Tuning a nanobody against PhoP

The target is the alkaline phosphatase synthesis transcriptional regulatory protein PhoP from Microcella alkaliphila, or possibly one domain of it: MREGFDSAATITMSAVEPPTPVRLDLSRHAVVRGHTVIPLSVREVEALALLAAEPGRVVRRSELTTAIWGDDPPSGARALDMVIRRIREKLGPGGDAIRSVRGAGFVLVSHPSLEVTARPA

The starting binder is a 115-residue nanobody: QVQLQESGGGLVQAGGSLRLSCAASGSIADIHLATWYRQAPGKQREWVATMSRYGAKLYASSVEGRFTLSRDNAKNTVYLQMNSLKPEDTAVYYCNLFLGGAFYWGQGTQVTVSS

Folding the sequences together gives this model.
């Protein structure tokens, strides 16, 4: 069932202006959400740079952990999951663009709530 | 101030080779990520390859097996060896380095592969 059918509150809610996509600005190490600039850590920037290199390409967990920590990741496999979680939280609705691929890794897909910017100013 | 120097582009016949260089000066920080992009006329910029400071190397499927990343830490330089070049590889190639907590872009170097 579509939730929008079922209540007077749903019916009376005005159409909200289309939300501005969250902008991932790797050049500034930041997520821009409207007027708010949310900084990314070095680890978050490294992970996002690999994921954004070719959207749609699955980046393996080992590729991400090796790129970020080499052969010595802290806290084993959970360190990467925490980095990904923090990125998703910072991206808000755009976080759905980062998909987990069970047994493989992560992929960045196109998402209407996310715009990626990597060009120099 | 960090400065990027790109070099190694030019005109080459199909089947030939070129080596692009991307050197960072003005900082002693290690290069954490080095990425090559390319943009052909009328096309969107596309990712070519990325290397991390720990030696992870990722390549676009269109160049894998033909292009090889390497680095010289003493010179703070990253190389893209491009072998078996095809006319489809014709583009402006851009180096993008992550070092010292920031991204830096080169101005681009033209690679032209004639048939």
């Amino acid at each position: 069932m579509r939730e929008g059918f079922d209540s007077a509150a749903t019916i009376t809610m005005s159409a909200v202006e289309p939300p501005t996509p969250v902008r991932l600005d790797l050049s500034r190490h930041a997520v821009v959400r409207g007027h708010t600039v949310i900084p990314l850590s070095v680890r978050e920037v490294e992970a996002l740079a690999l994921l954004a290199a070719e959207p749609g390409r699955v980046v393996r967990r080992s590729e991400l952990t090796t790129a970020i920590w080499g052969d010595d990741p802290p806290s084993g496999a959970r360190a990467l999951d925490m980095v990904i979680r923090r990125i998703r939280e910072k991206l808000g609705p755009g976080g759905d663009a980062i998909r987990s691929v069970r047994g493989a890794g992560f992929v960045l897909v196109s998402h209407p709530s996310l715009e990626v910017t990597a060009r120099p100013a | 101030q960090v400065q990027l120097q790109e070099s190694g582009g030019g005109l080459v016949q199909a089947g030939g080779s070129l080596r692009l260089s991307c050197a960072a000066s003005g900082s002693i920080a290690d290069i954490h990520l080095a990425t090559w992009y390319r943009q052909a006329p009328g096309k969107q910029r596309e990712w070519v390859a990325t290397m991390s400071r720990y030696g992870a190397k990722l390549y676009a499927s269109s160049v894998e097996g033909r292009f090889t990343l390497s680095r010289d830490n003493a010179k703070n330089t990253v190389y893209l060896q491009m072998n078996s070049l095809k006319p489809e590889d014709t583009a402006v190639y851009y180096c993008n380095l992550f070092l010292g907590g920031a991204f830096y872009w080169g101005q681009g170097t033209q690679v032209t592969v004639s048939s």

The site is largely helical. One target stretch presents Val42, Val45, Glu46 and Leu50, and another runs from Glu63 to Gly70. Leu26, Ser27, His29 and a loop around Arg119 extend the surface. The nanobody meets it with its three binding loops, CDR1 to CDR3, and part of its framework.

Numbering runs sequentially along each chain, with no antibody scheme applied. All structures and binding outcomes here are computed, and none has been measured. Each candidate is built on the running best, initially the starting design.

The first candidate combines Y54H in CDR2 with F98L in CDR3. Tyr54 rests on the target's Ile68, Trp69 and Gly70, and Phe98 on its Val42, Val45 and Glu46. Relative to the running best, the pair makes the predicted interaction weaker. His54 keeps two of its neighbours, but Leu98 touches only target His29. Uncovering the valines is a plausible cost, though neither substitution is tested alone.

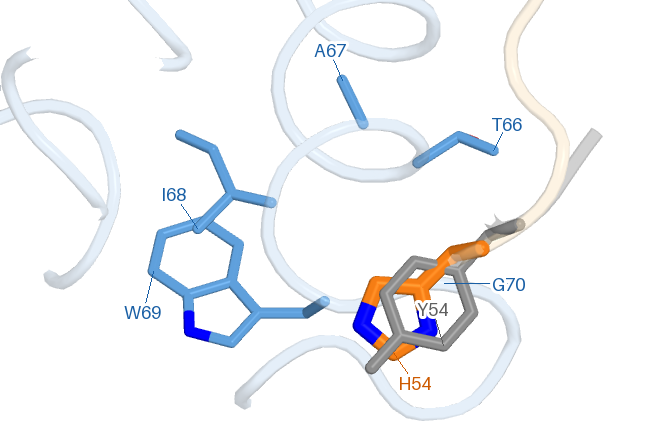
Y54H beside target Thr66 to Gly70, with the old side chain gray, the new one orange and target residues blue. Here and below, any dashes link polar atoms that lie close in one sampled model; the text counts only contacts that most of the models share.

The next candidate pairs Y54H with H32R in CDR1, where His32 hydrogen-bonds to target Glu46. The computed verdict is an improvement, and both substitutions are carried forward. Arg32 forms a salt bridge with Glu46 and lies against target Val42, while His54 hydrogen-bonds to the backbone of target Ile68. A long, positive side chain probably suits an acid with a hydrophobic neighbour, although either change could contribute.

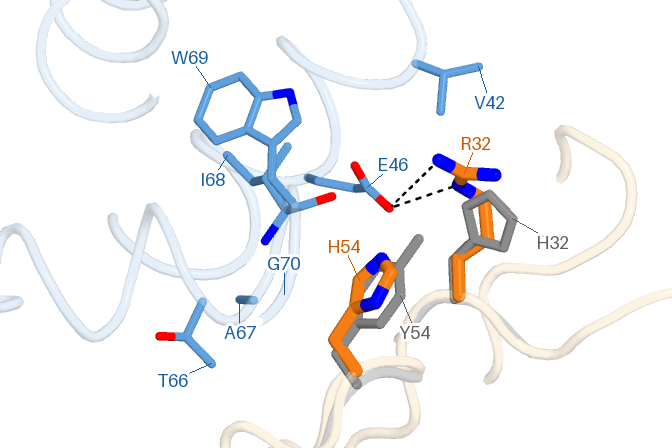
H32R and Y54H with target Val42, Glu46 and Thr66 to Gly70.

A29G changes a CDR1 residue with no lasting target contact, and A56L a CDR2 residue resting on target Thr66 and Ala67. Predicted affinity is higher, making this the running best. Leu56 also reaches target Glu63, so it may fill space that alanine leaves empty. An effect of Gly29 on loop shape cannot be excluded.

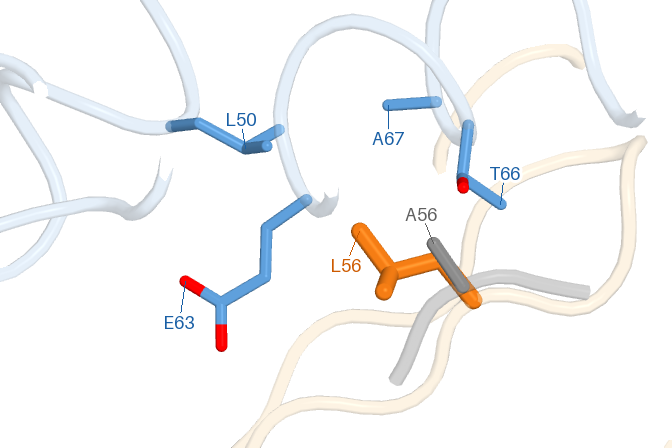
A56L with target Leu50, Glu63, Thr66 and Ala67.

Y59R and A102V alter the rim, where Tyr59 grazes target Arg57 and Ala102 grazes target His29. According to the prediction, this variant binds about as well as the running best, which stays in place. Val102 sits more fully against His29, while Arg59 finds no steady partner. The effects may be small or may cancel.

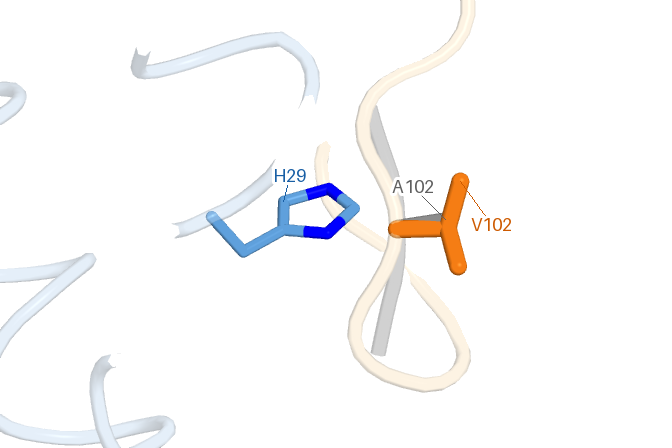
A102V beside target His29.

S52P and H54K both fall in CDR2, where Ser52 touches target Ala67 and His54 bonds to the target backbone. With these, the binder is expected to bind far less avidly. No reliable bound arrangement emerges, so there are no new contacts to read. One possibility is that proline's rigid backbone distorts the loop.

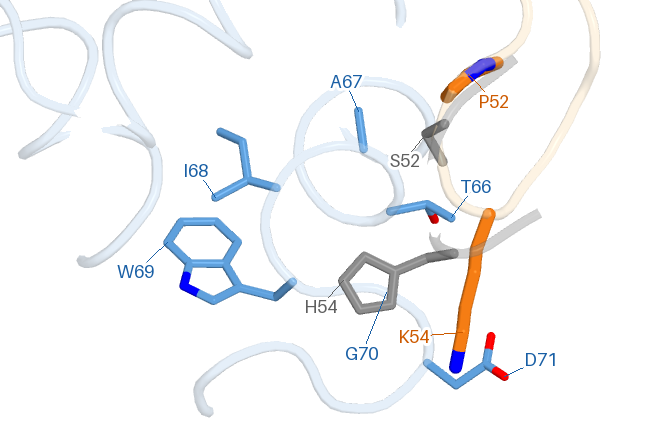
S52P and H54K with target Thr66 to Asp71.

F103M replaces a CDR3 ring that lies against target Leu26 and Val45. With it in place, the modelled binder engages the target better, and it becomes the running best. Met103 contacts target Leu26 and Ser27, and the binder's Trp105 gains a hydrogen bond to Ser27. The flexible methionine may let this edge of the interface settle more comfortably.

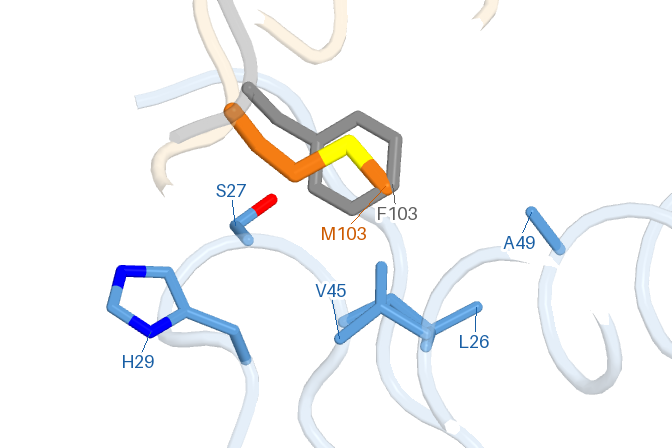
F103M with target Leu26, Ser27, His29, Val45 and Ala49.

R32Y swaps out the arginine that touches target Val42 and pairs with Glu46. This makes the predicted interaction weaker. Tyr32 keeps the valine contact but cannot form a salt bridge, and the binder's Gly101 loses its backbone hydrogen bond to target His29. As a lone substitution, it is good evidence that the charge matters here.

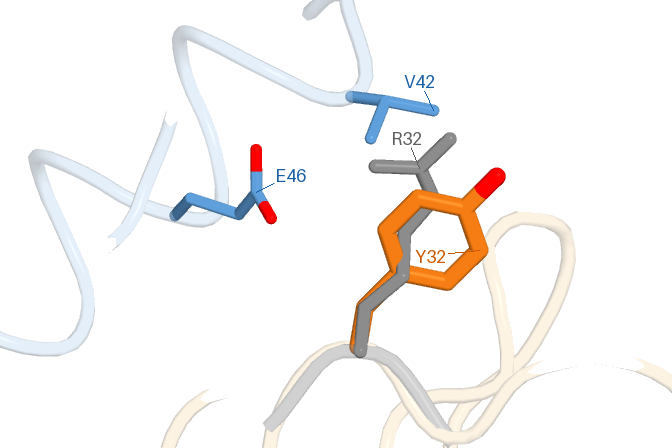
R32Y with target Val42 and Glu46.

H54P and F98M replace the histidine bonded to target Ile68 and the ring covering target Val42, Val45 and Glu46. The computed verdict is impaired binding. Met98 retains those neighbours and adds target His29, while Pro54 stays against the target but cannot donate a hydrogen bond. That missing bond, or the loss of a flat aromatic face, could be responsible.

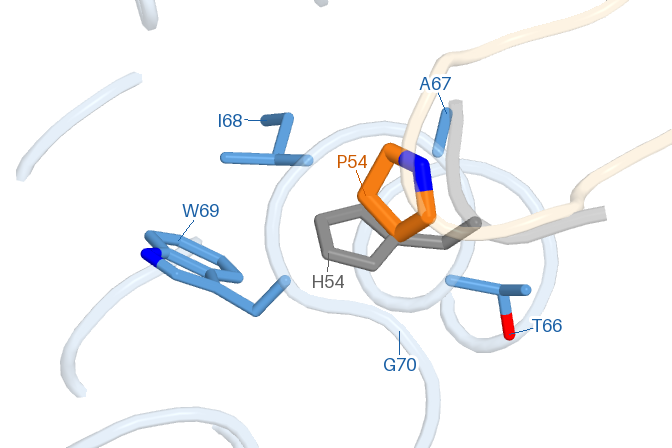
H54P with target Thr66 to Gly70.

T50E and S52A change CDR2 residues that brush target Leu50 and rest on target Ala67, respectively. Predicted affinity is far lower, and the binder has no dependable placement. Putting a carboxylate beside a hydrophobic leucine may be costly, but there are no contacts to confirm it.

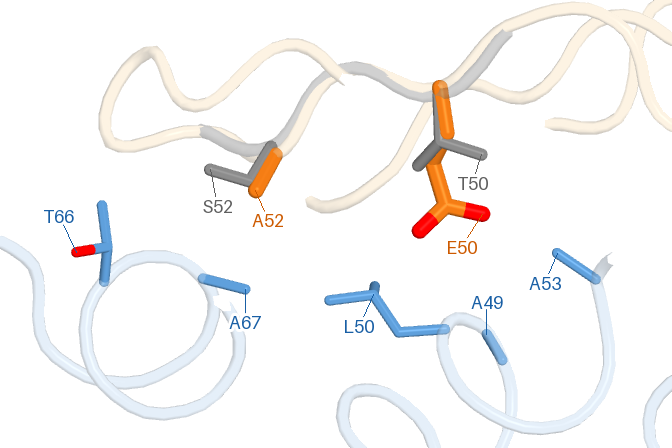
T50E and S52A, laid onto the earlier pose, with target Ala49, Leu50, Ala53, Thr66 and Ala67.

R32M and L56R remove the arginine paired with target Glu46 and put another where leucine meets target Glu63 and Ala67. According to the prediction, the variant binds far worse, with no trustworthy complex to inspect. A positive charge near Glu63 apparently cannot make up for the two side chains lost.

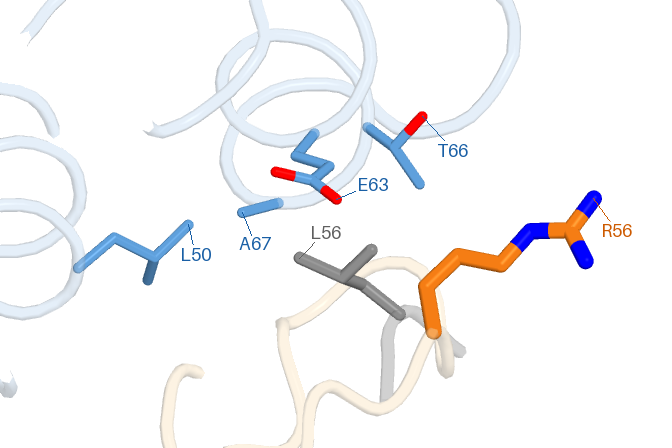
L56R, laid onto the earlier pose, with target Leu50, Glu63, Thr66 and Ala67.

L33I and L56M exchange two leucines, the first in CDR1 against target Glu46 and Leu50, the second against target Glu63 and Ala67. With both in place, the target is engaged less well in the model. Ile33 trades Leu50 for target Ala49, while Met56 adds target Leu50 and Thr66. Fit seems to matter more than having extra neighbours.

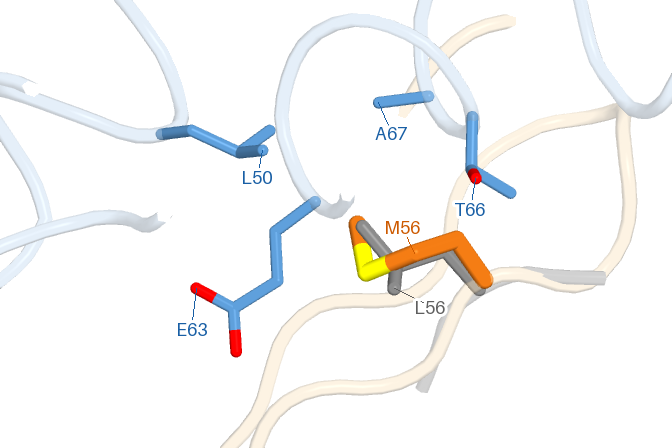
L56M with target Leu50, Glu63, Thr66 and Ala67.

L56V alone shortens the side chain lying on target Glu63 and Ala67. Relative to the running best, it weakens the predicted interaction. Val56 still touches both, but the binder's His54 loses its bond to target Ile68, and its Leu58 leaves Glu63. Valine branches right next to the backbone, which may nudge CDR2 out of position.

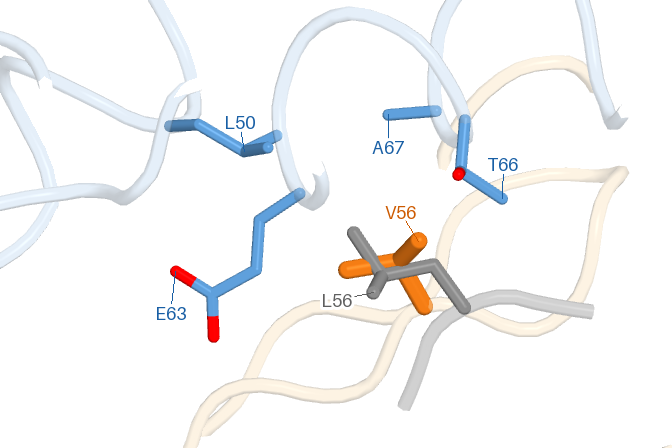
L56V with target Leu50, Glu63, Thr66 and Ala67.

R32M now comes with Y59P, changing the partner of target Glu46 and the tyrosine that skims target Arg57. The computed verdict is a large impairment. Met32 keeps only target Val42, and Pro59 makes no lasting contact. The binder's Arg53 takes over the salt bridge to Glu46 without rescuing the result, so either the source of the charge matters or proline carries its own cost.

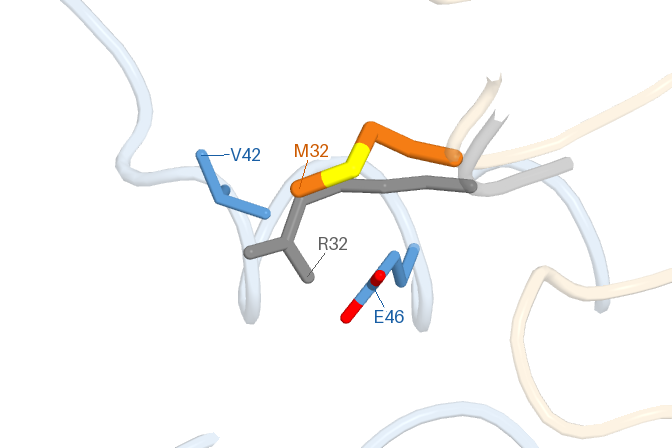
R32M with target Val42 and Glu46.

L33T and A102T put threonines in place of the leucine on target Glu46 and Leu50 and the alanine near target His29. The prediction is that the binder holds on far less avidly. Thr33 touches only target Ala49, while Thr102 gains a backbone hydrogen bond to His29. Lost hydrophobic cover at position 33 is the likelier cause.

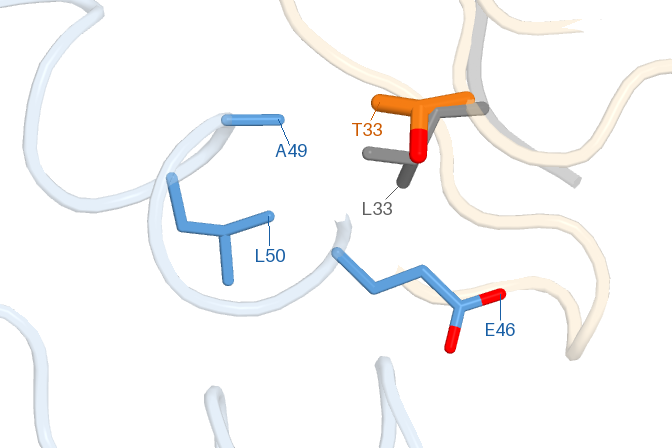
L33T with target Glu46, Ala49 and Leu50.

L56I and Y59W reshape the leucine on target Glu63 and Ala67 and enlarge the ring near target Arg57. With these in place, modelled engagement is far worse. Ile56 keeps its neighbours and Trp59 makes only glancing contact, but the binder's His54 again loses its hydrogen bond. This echoes valine, which branches the same way, though the contacts do not explain the size of the drop.

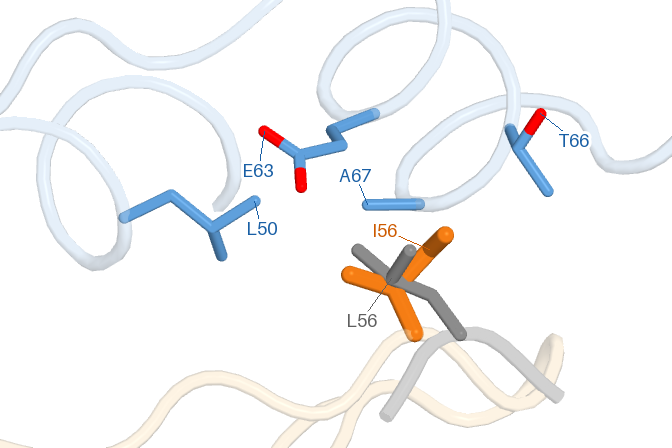
L56I with target Leu50, Glu63, Thr66 and Ala67.

S52M and G101N enlarge the serine on target Ala67 and the glycine whose backbone bonds to target His29. Together they make the predicted interaction much weaker. Met52 still touches Ala67, but Asn101 has no steady contact, and the whole binder shifts, pulling its Leu33 off target Glu46 and Leu50. One or both positions may lack room for a larger residue.

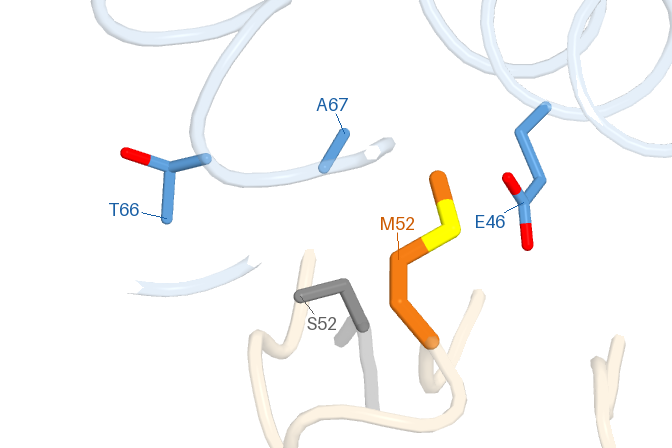
S52M with target Glu46, Thr66 and Ala67.

L33F and F98A add a ring over target Glu46 and Leu50 and remove the one over target Val42, Val45 and Glu46. The computed verdict is a severe impairment. Phe33 contacts target Ala49 and Leu50, Ala98 only skims target His29, and the binder's Arg32 loses its salt bridge. The new ring apparently cannot stand in for the old one.

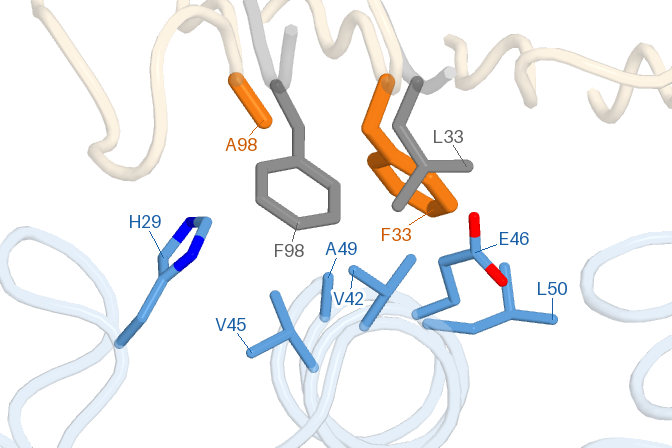
L33F and F98A with target His29, Val42, Val45, Glu46, Ala49 and Leu50.

The best design overall carries A29G, H32R, Y54H, A56L and F103M. Its interface is modelled with confidence, and it is predicted to bind far better than the start.

Its sequence is: QVQLQESGGGLVQAGGSLRLSCAASGSIGDIRLATWYRQAPGKQREWVATMSRHGLKLYASSVEGRFTLSRDNAKNTVYLQMNSLKPEDTAVYYCNLFLGGAMYWGQGTQVTVSS

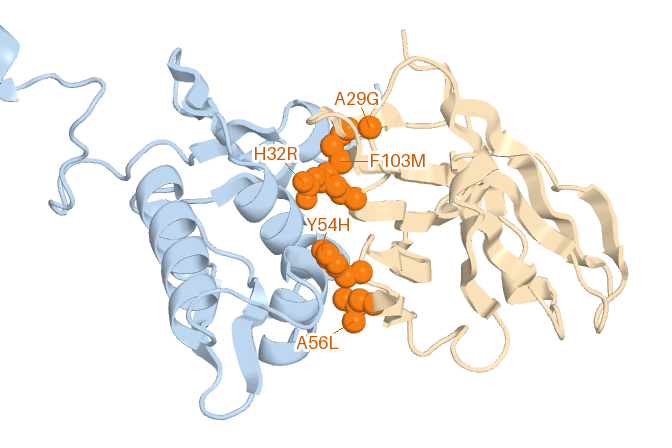
The final complex, with the target pale blue, the binder pale orange and side chains that differ from the start shown as orange spheres.

Against this target, the predictions favor a salt bridge flanked by hydrophobic side chains. The binder's Arg32 pairs with target Glu46, while its Leu33 covers target Leu50 and its Phe98 covers target Val42 and Val45. In CDR2, they favor a small serine at 52, a histidine at 54 that bonds to the target backbone, and leucine at 56. In CDR3, they favor glycine at 101 and flexible methionine at 103, with framework Trp47 and Trp105 supplying further contact. The evidence is most direct at binder positions 32, 56 and 103, each of which is changed alone.

The predictions argue against neutral replacements for Arg32 and side chains that branch near the backbone at 56. Less directly, since these substitutions come in pairs, they also discourage such branching at 33, losing the ring at 98, prolines in CDR2, an acid at binder position 50, and added bulk at 52 and 101.